A nanobody against a bacterial peptidase A2 domain

The surface this nanobody covers, on a bacterial peptidase A2 domain-containing protein, combines short strands and loops, with hydrophobic patches lying beside acidic side chains. None of these binders has been made or assayed, so every structure and outcome is a computed prediction.

Target: MGLFRVEIQVLPAVGDTVKTMSVLVDTGASYLALPGSLLTSLGYRPIDRQRVVFATGEAAVWDVAEVRVRLQGRERTVLAFLTPDGAPQLLGAQTLETFGLGVDPLGKRLIPVDAYLAYCS

Starting nanobody: EVQLVESGGGLVQTGDSLRLSCAASGSFLGIATTAWFRQAPGKQRELVARVNFDGSIKYADFAKVRFTISRDTAKQTVYLQMSSLRPEDTAVYYCAVGLLFSAYWGQGTQVTVSS

The two are predicted to dock like this:
Amino acid sequence: MGLFRVEIQVLPAVGDTVKTMSVLVDTGASYLALPGSLLTSLGYRPIDRQRVVFATGEAAVWDVAEVRVRLQGRERTVLAFLTPDGAPQLLGAQTLETFGLGVDPLGKRLIPVDAYLAYCS
Amino acid sequence: EVQLVESGGGLVQTGDSLRLSCAASGSFLGIATTAWFRQAPGKQRELVARVNFDGSIKYADFAKVRFTISRDTAKQTVYLQMSSLRPEDTAVYYCAVGLLFSAYWGQGTQVTVSS
Repeated sequence: MGLFRVEIQVLPAVGDTVKTMSVLVDTGASYLALPGSLLTSLGYRPIDRQRVVFATGEAAVWDVAEVRVRLQGRERTVLAFLTPDGAPQLLGAQTLETFGLGVDPLGKRLIPVDAYLAYCS
Repeated sequence: EVQLVESGGGLVQTGDSLRLSCAASGSFLGIATTAWFRQAPGKQRELVARVNFDGSIKYADFAKVRFTISRDTAKQTVYLQMSSLRPEDTAVYYCAVGLLFSAYWGQGTQVTVSS
């Protein structure tokens, strides 16, 4: 199956401006990945730094922040990498878990986790 | 859906040139890392050249002088121009696209350089 995008809303830490973002669903990523310039402009500050190794073998050290996100009518605080400009924007596996969502690879859509329990029985 | 198809490999003589092409499905080459890797029999897969998502290029030491990576985002195609080929360049050459923590690979194209 292929890549697909979903829309999320990134809530500001400071002020009231909400940003709508189209992000690739990529369960190879742990966290949400968004431009550091965008997150800083919304008032977020890093809480951590992590060394990351990319699938093509290169590595970097990226900042991490706690970011408020709206997805499918729910709001949650999630971890996000502050990425350099030009990097892909990604929705990761821990983000999906925080929202109680999984991936339907055949339908290219997000589905509730309780639907997973029905399949596993 | 990400599909990569390499072409341009073959049997050539020492000193010859070849141009490898990699056609990508989808319109994401502008935001992805794109790369060529190669694997000779019994050896580990090794980087040949990479274009990072910011446009910067890295070459392996053996490739710096003799090979040139380029891409044409309008055609969704990545190229590897190889010159002054040597028998030790004999390998399967793979096109790769990286979206940070995920990589997508072509099936590879064989390059064989005879003495």

Numbering runs sequentially along each chain, without an antibody scheme. Mutations always belong to the binder, and each variant is built on and compared with the incumbent, the best design so far.

Problem. Could tyrosine in place of Phe53, phenylalanine in place of Leu100 and asparagine in place of Ser102 cost the binder some of its predicted grip?

Solution. Yes, the modelled grip loosens, and no reliable pose emerges. In the incumbent, CDR2's Phe53 rests on target Pro84, Gly86 and Ala87. In CDR3, Leu100 nestles among target Phe54, Trp62, Pro88 and Leu90, while Ser102 hydrogen-bonds to target Asp26. With three contact residues changed together, none can be singled out.

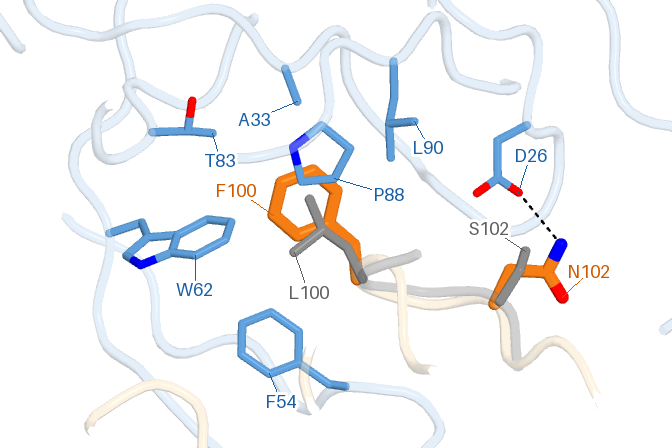
Phenylalanine at 100 and asparagine at 102 near target Asp26, Phe54 and Trp62, with old side chains gray, new ones orange and target residues blue. Only one of the repeated predictions is pictured each time, with dashes for its possible hydrogen bonds; the text follows the consensus of the predictions, so the two can differ.

Problem. Evaluate how valine in place of Ile31 and isoleucine in place of Leu99 affect predicted binding.

Solution. The variant probably matches the incumbent, which stays. Position 31, in CDR1, only grazes the target either way. Ile99 keeps leucine's contacts with target Leu3 and Pro88 and adds Leu24, so this greasy patch seems to accept either isomer.

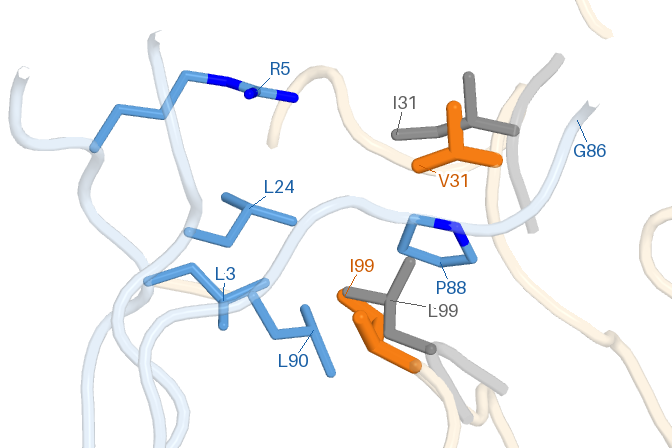
Valine at 31 and isoleucine at 99 near target Leu3, Leu24 and Pro88.

Problem. Is the variant with proline in place of Leu29 and glycine in place of Ile31 predicted to be a stronger binder?

Solution. Yes, stronger in the model. Leu29 has no lasting contact, whereas Pro29 lies against target Leu24. Gly31 skims target Gly86, Ala87 and Pro88, and binder Phe37 gains contact with target Thr56. Proline restricts a backbone and glycine frees it, so together they may reshape CDR1 to fit. This variant becomes the incumbent.

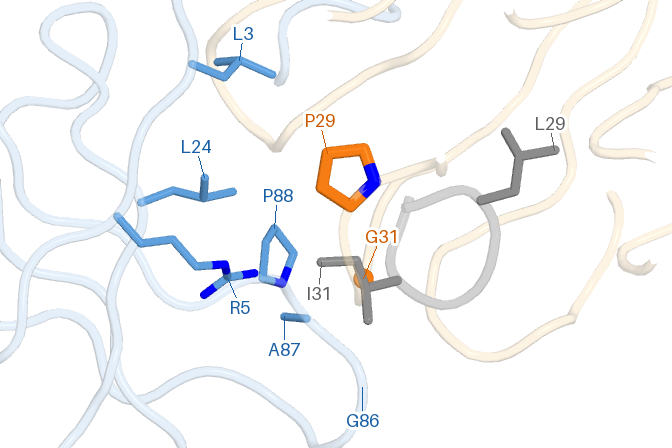
Proline at 29 and glycine at 31 near target Leu24, Gly86 and Pro88.

Problem. Is predicted binding diminished with valine in place of Ala32, isoleucine in place of Gly98 and phenylalanine in place of Leu100?

Solution. No, it is computed to be about the same, and the incumbent stays. Val32 brushes target Pro88, Ile98 presses on target Thr56, and Phe100 keeps leucine's partners while adding target Ala87. The binder also loses packing from Phe37 to target Thr56 and from Arg50 to target Glu58, which may offset the gains.

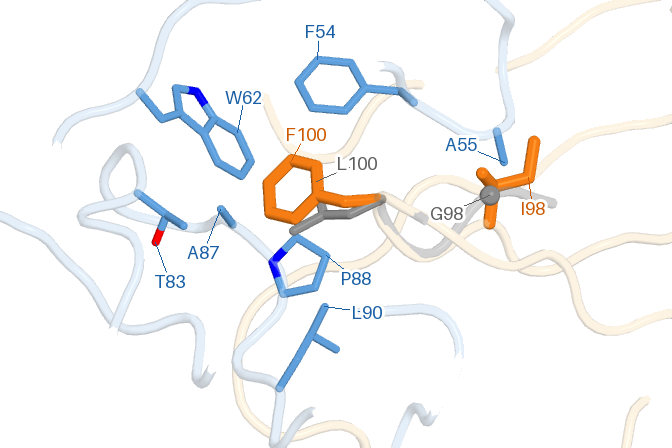
Isoleucine at 98 and phenylalanine at 100 near target Phe54, Ala55 and Trp62.

Problem. Do phenylalanine in place of Thr33, isoleucine in place of Gly98 and glycine in place of Phe101 strengthen the predicted hold?

Solution. No, modelled binding gets weaker. CDR1's Phe33 leans on target Thr56, which Ile98 only grazes. Gly101 gives up the ring's packing on target Ala29, Val52, Phe54 and Phe81 for a backbone hydrogen bond to Asp26. Lost packing or crowding around Thr56 could be responsible, and this variant cannot separate them.

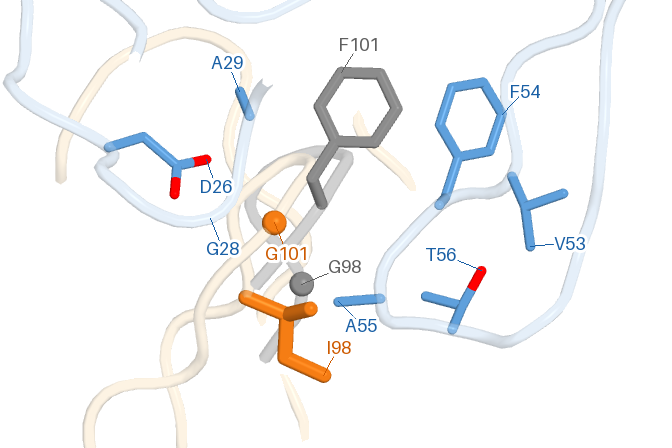
Isoleucine at 98 and glycine at 101 near target Asp26, Phe54 and Thr56.

Problem. Could glutamine in place of Pro29, phenylalanine in place of Leu99 and isoleucine in place of Leu100 loosen the predicted grip?

Solution. Yes, the modelled grip loosens sharply, leaving no dependable pose. The incumbent's Pro29 and Leu99 both cover target Leu24, and Leu100 fills the hydrophobic pocket by target Trp62. Two replacements remain greasy but differ in shape, so hydrophobicity alone may not suffice, though losing the proline could also matter.

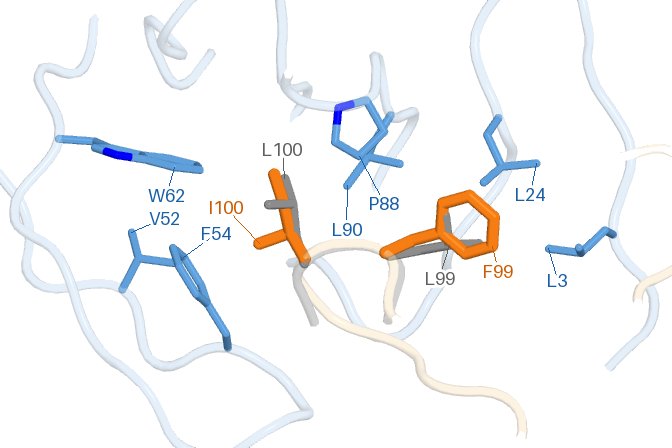
Phenylalanine at 99 and isoleucine at 100 near target Leu3, Leu24 and Trp62.

Problem. Evaluate the predicted effect of phenylalanine in place of both Thr33 and Leu100.

Solution. The variant probably underperforms the incumbent by a wide margin, and its placement is uncertain. Thr33 ordinarily just reaches target Thr56. Since Phe100 has appeared in a variant that held level, suspicion falls on the bulk at 33, or on the two rings together.

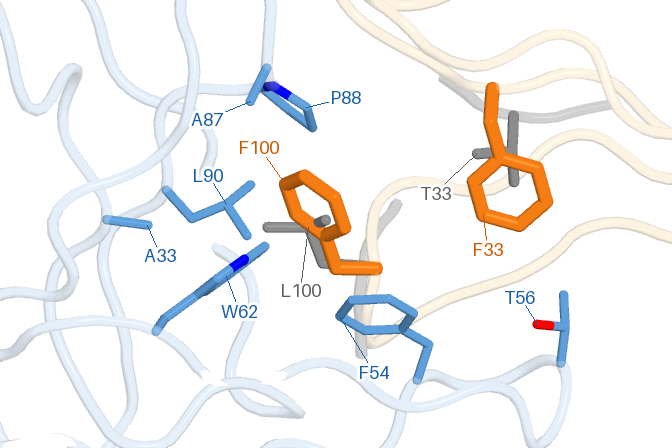
Phenylalanines at 33 and 100 near target Phe54, Thr56 and Trp62.

Problem. Is the variant with tyrosine in place of Phe53 and phenylalanine in place of Leu100 a stronger predicted binder?

Solution. No, it is predicted to be weaker. Phe100 again keeps the pocket contacts and the backbone hydrogen bond to target Ala55. But where Phe53 touches target Trp62, Pro84, Gly86 and Ala87, Tyr53 retains only Pro84. The added hydroxyl may sit poorly on this largely nonpolar patch.

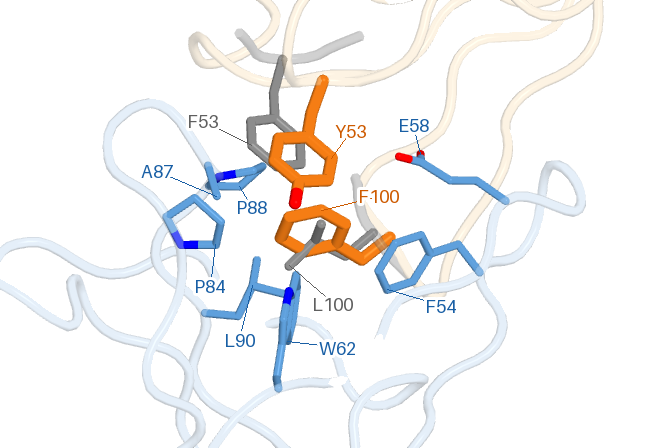
Tyrosine at 53 and phenylalanine at 100 near target Trp62, Pro84 and Ala87.

Problem. Is predicted binding diminished with phenylalanine in place of Thr33 and tyrosine in place of Phe53?

Solution. Yes, greatly diminished in the model. Phe33 lies on target Ala55 and Thr56, and Tyr53 moves to target Ala87 and Pro88. Binder Lys58 gains a salt bridge to target Glu58, but the binder's Phe37, Arg50 and Phe101 each lose packing. The larger side chains may be disturbing the fit around them.

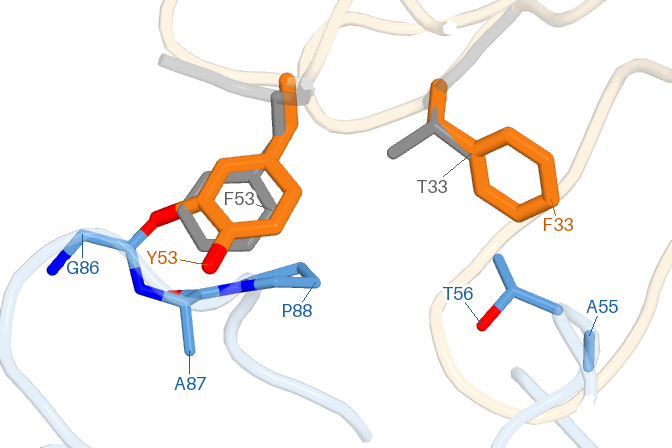
Phenylalanine at 33 and tyrosine at 53 near target Thr56, Ala87 and Pro88, with the old binder laid onto the new pose.

Problem. Do arginine in place of Leu100, tyrosine in place of Phe101 and glycine in place of Ser102 strengthen the predicted hold?

Solution. No, computed binding gets far weaker, without a trustworthy pose. Arginine brings charge to a position surrounded by hydrophobic target residues, tyrosine adds polarity to its neighbour, and glycine removes the hydroxyl available to target Asp26. Any of these could be costly.

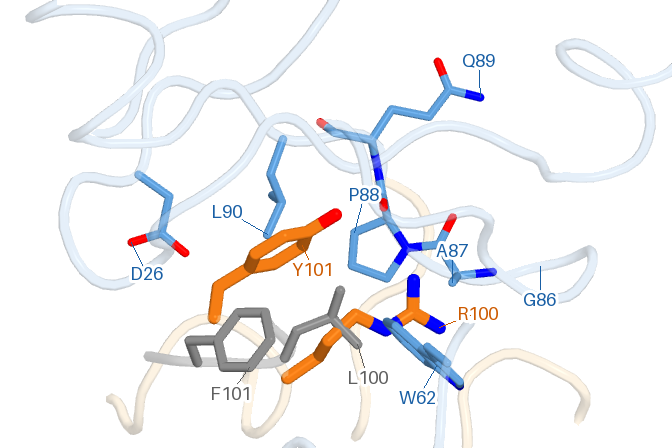
Arginine at 100 and tyrosine at 101 near target Asp26, Trp62 and Leu90, with the variant laid onto the earlier design's pose.

Problem. Could serine in place of Phe53 and isoleucine in place of Phe101 cost the binder some predicted grip?

Solution. Yes, the modelled grip is much looser, and no convincing pose appears. The incumbent sets one ring by target Trp62 and Pro84 and the other by target Phe54 and Phe81. Shrinking both plausibly removes too much packing at once.

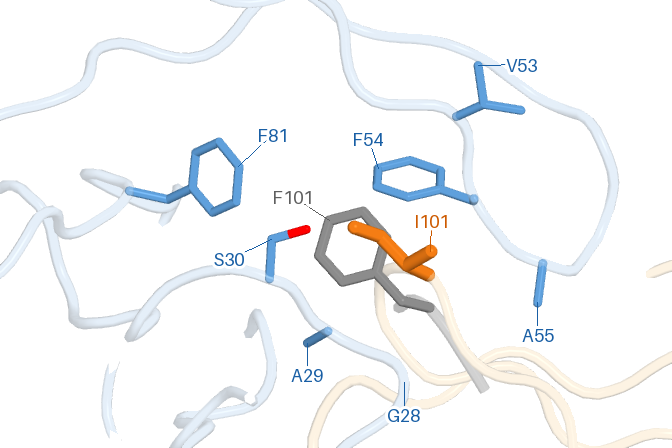
Isoleucine at 101 near target Ala29, Phe54 and Phe81.

Problem. Evaluate how lysine in place of Arg50, aspartate in place of Asn52 and lysine in place of Leu100 affect predicted binding.

Solution. The variant probably falls far below the incumbent, with no settled pose. In CDR2, Arg50 forms a salt bridge with target Glu58, and Asn52 lies near that same acid, which aspartate might repel. Lys100 again offers charge to a hydrophobic pocket, a likely liability.

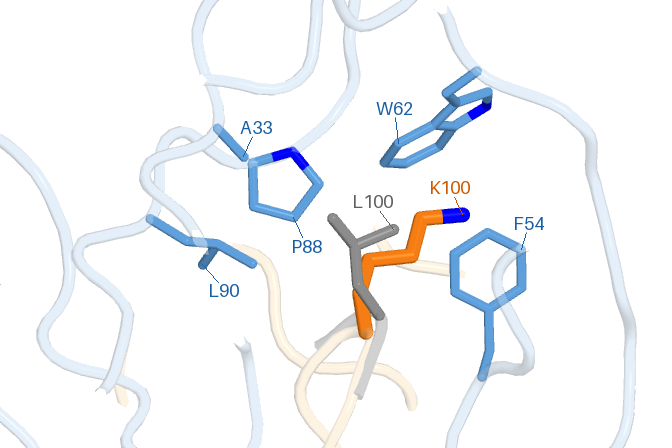
Lysine at 100 near target Phe54, Trp62 and Leu90.

Problem. Is the variant with aspartate in place of both Pro29 and Ser102 predicted to bind more strongly?

Solution. No, weaker in the model. Asp29 trades packing on target Leu24 for a salt bridge to target Arg5. Asp102 puts a negative charge beside target Asp26, where serine made a hydrogen bond. Repulsion there may outweigh the new pairing.

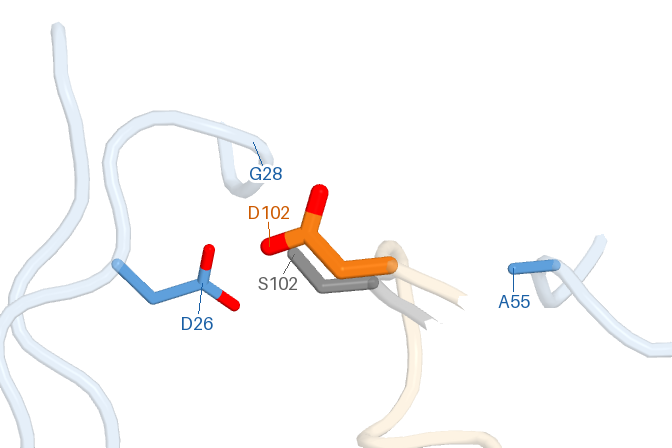
Aspartate at 102 near target Asp26, Gly28 and Ala55.

Problem. Is predicted binding diminished with lysine in place of Arg50 and arginine in place of Ser102?

Solution. Yes, it is computed to fall, even though Arg102 forms a salt bridge with target Asp26. Lys50 still pairs with target Glu58 but lacks arginine's hydrogen bond to the target's Thr56 backbone, and binder Tyr104 leaves target Met1. Matching charges apparently does not make up for the disturbed fit.

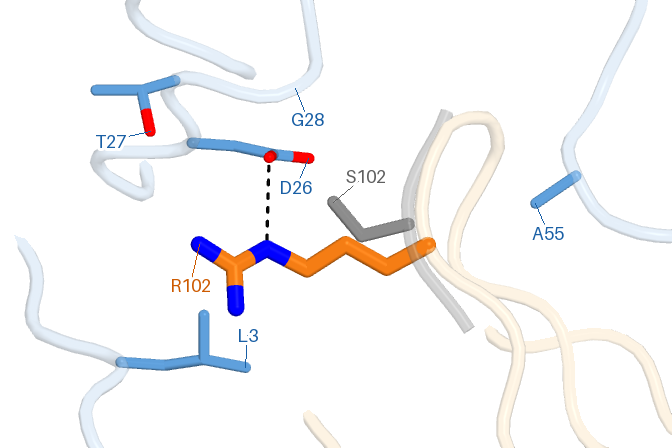
Arginine at 102 near target Asp26, Thr27 and Gly28.

Problem. Do arginine in place of Gly31 and leucine in place of Tyr104 strengthen the predicted hold?

Solution. No, modelled binding gets weaker. Arg31 adds hydrogen bonds to the backbone of target Asp85 and Gly86. However, CDR3's Leu104 only brushes target Met1, on which tyrosine rested, and binder Arg50 loses its salt bridge to target Glu58. Those losses may exceed the gains.

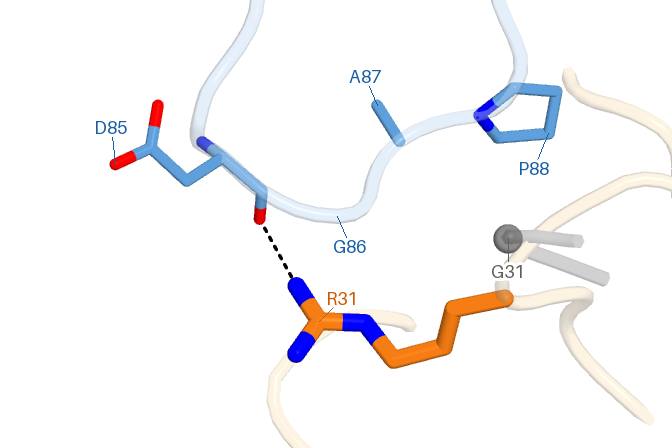
Arginine at 31 near target Asp85, Gly86 and Pro88.

Problem. Could valine in place of Ala32, isoleucine in place of Gly98 and glycine in place of Phe101 cost the binder some predicted grip?

Solution. No, the modelled grip tightens, and this variant becomes the incumbent. The pose shifts: Ile98 settles on target Ala55 and Thr56, Gly101's backbone bonds to target Asp26, and Val32 skims target Leu24 and Pro88. The binder's Val2 and Ser27 gain hydrogen bonds to target Leu3 and Arg5, respectively.

Ile98 and Gly101 also appeared in the weaker variant carrying Phe33 and Ala32. The difference therefore lies at positions 32 and 33, and the ring at 101 is evidently dispensable in this setting.

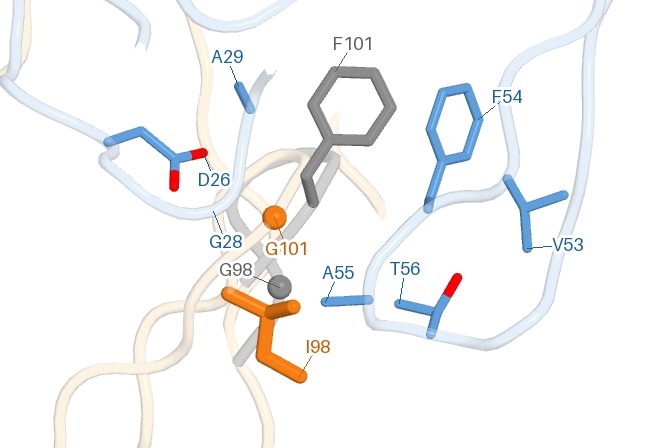
Isoleucine at 98 and glycine at 101 near target Asp26, Ala55 and Thr56.

Problem. Evaluate the predicted effect of phenylalanine in place of Thr33, tyrosine in place of Phe53 and phenylalanine in place of Leu100.

Solution. The variant probably underperforms the new incumbent badly. All three rings find contacts: Phe33 with target Thr56, Tyr53 with target Gly86 through Pro88, and Phe100 in the pocket. Yet binder Ser27 loses its bond to target Arg5, and Pro29 leaves target Ser22 and Val23. The added bulk may pry CDR1 away.

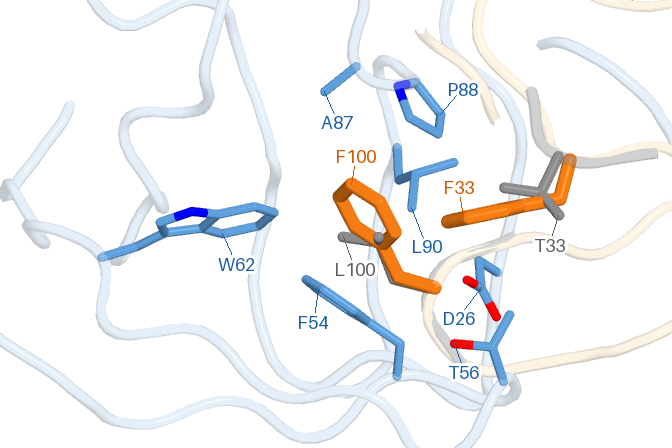
Phenylalanines at 33 and 100 near target Phe54, Thr56 and Trp62.

The best design overall thus carries Pro29, Gly31, Val32, Ile98 and Gly101. It is predicted to bind far better than the starting nanobody, with moderate confidence in the modelled interface.

Final nanobody: EVQLVESGGGLVQTGDSLRLSCAASGSFPGGVTTAWFRQAPGKQRELVARVNFDGSIKYADFAKVRFTISRDTAKQTVYLQMSSLRPEDTAVYYCAVILLGSAYWGQGTQVTVSS

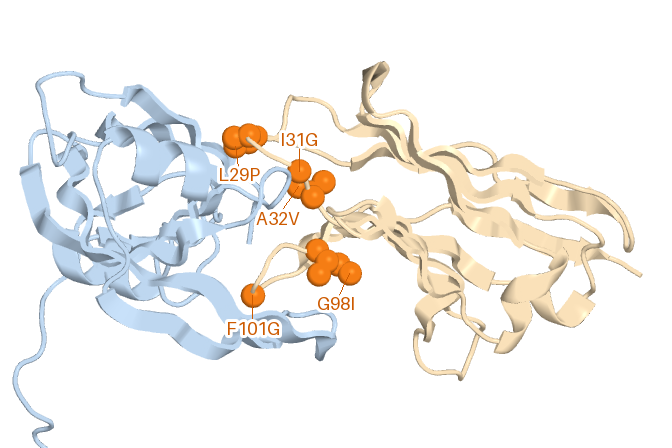
The whole final complex, with the target pale blue, the binder pale orange and the side chains that differ from the start as orange spheres.

What does this target want from a binder? The predictions favor a hydrophobic CDR3 core: Ile98 on target Ala55 and Thr56, Leu99 on target Leu24 and Leu90, and Leu100 among target Phe54, Trp62 and Leu90. Small residues follow, letting the backbone of 100 through 102 and the Ser102 hydroxyl hydrogen-bond to target Asp26.

Around that core, they favor Pro29 against the target's Ser22 to Leu24 strand, Gly31 bonding to the backbone of target Gly86 and Ala87, and Phe53 on target Ala87 and Pro88. Binder Arg50 and Asn52 serve target Glu58, while Val2 and Tyr104 cover the target's amino terminus.

They disfavor variants with phenylalanine at 33, tyrosine or serine at 53, or charge at 100 or 102. Since mutations always come in groups, these warnings remain inferences, but repeatedly an added contact or salt bridge brings no predicted gain when the surrounding fit suffers.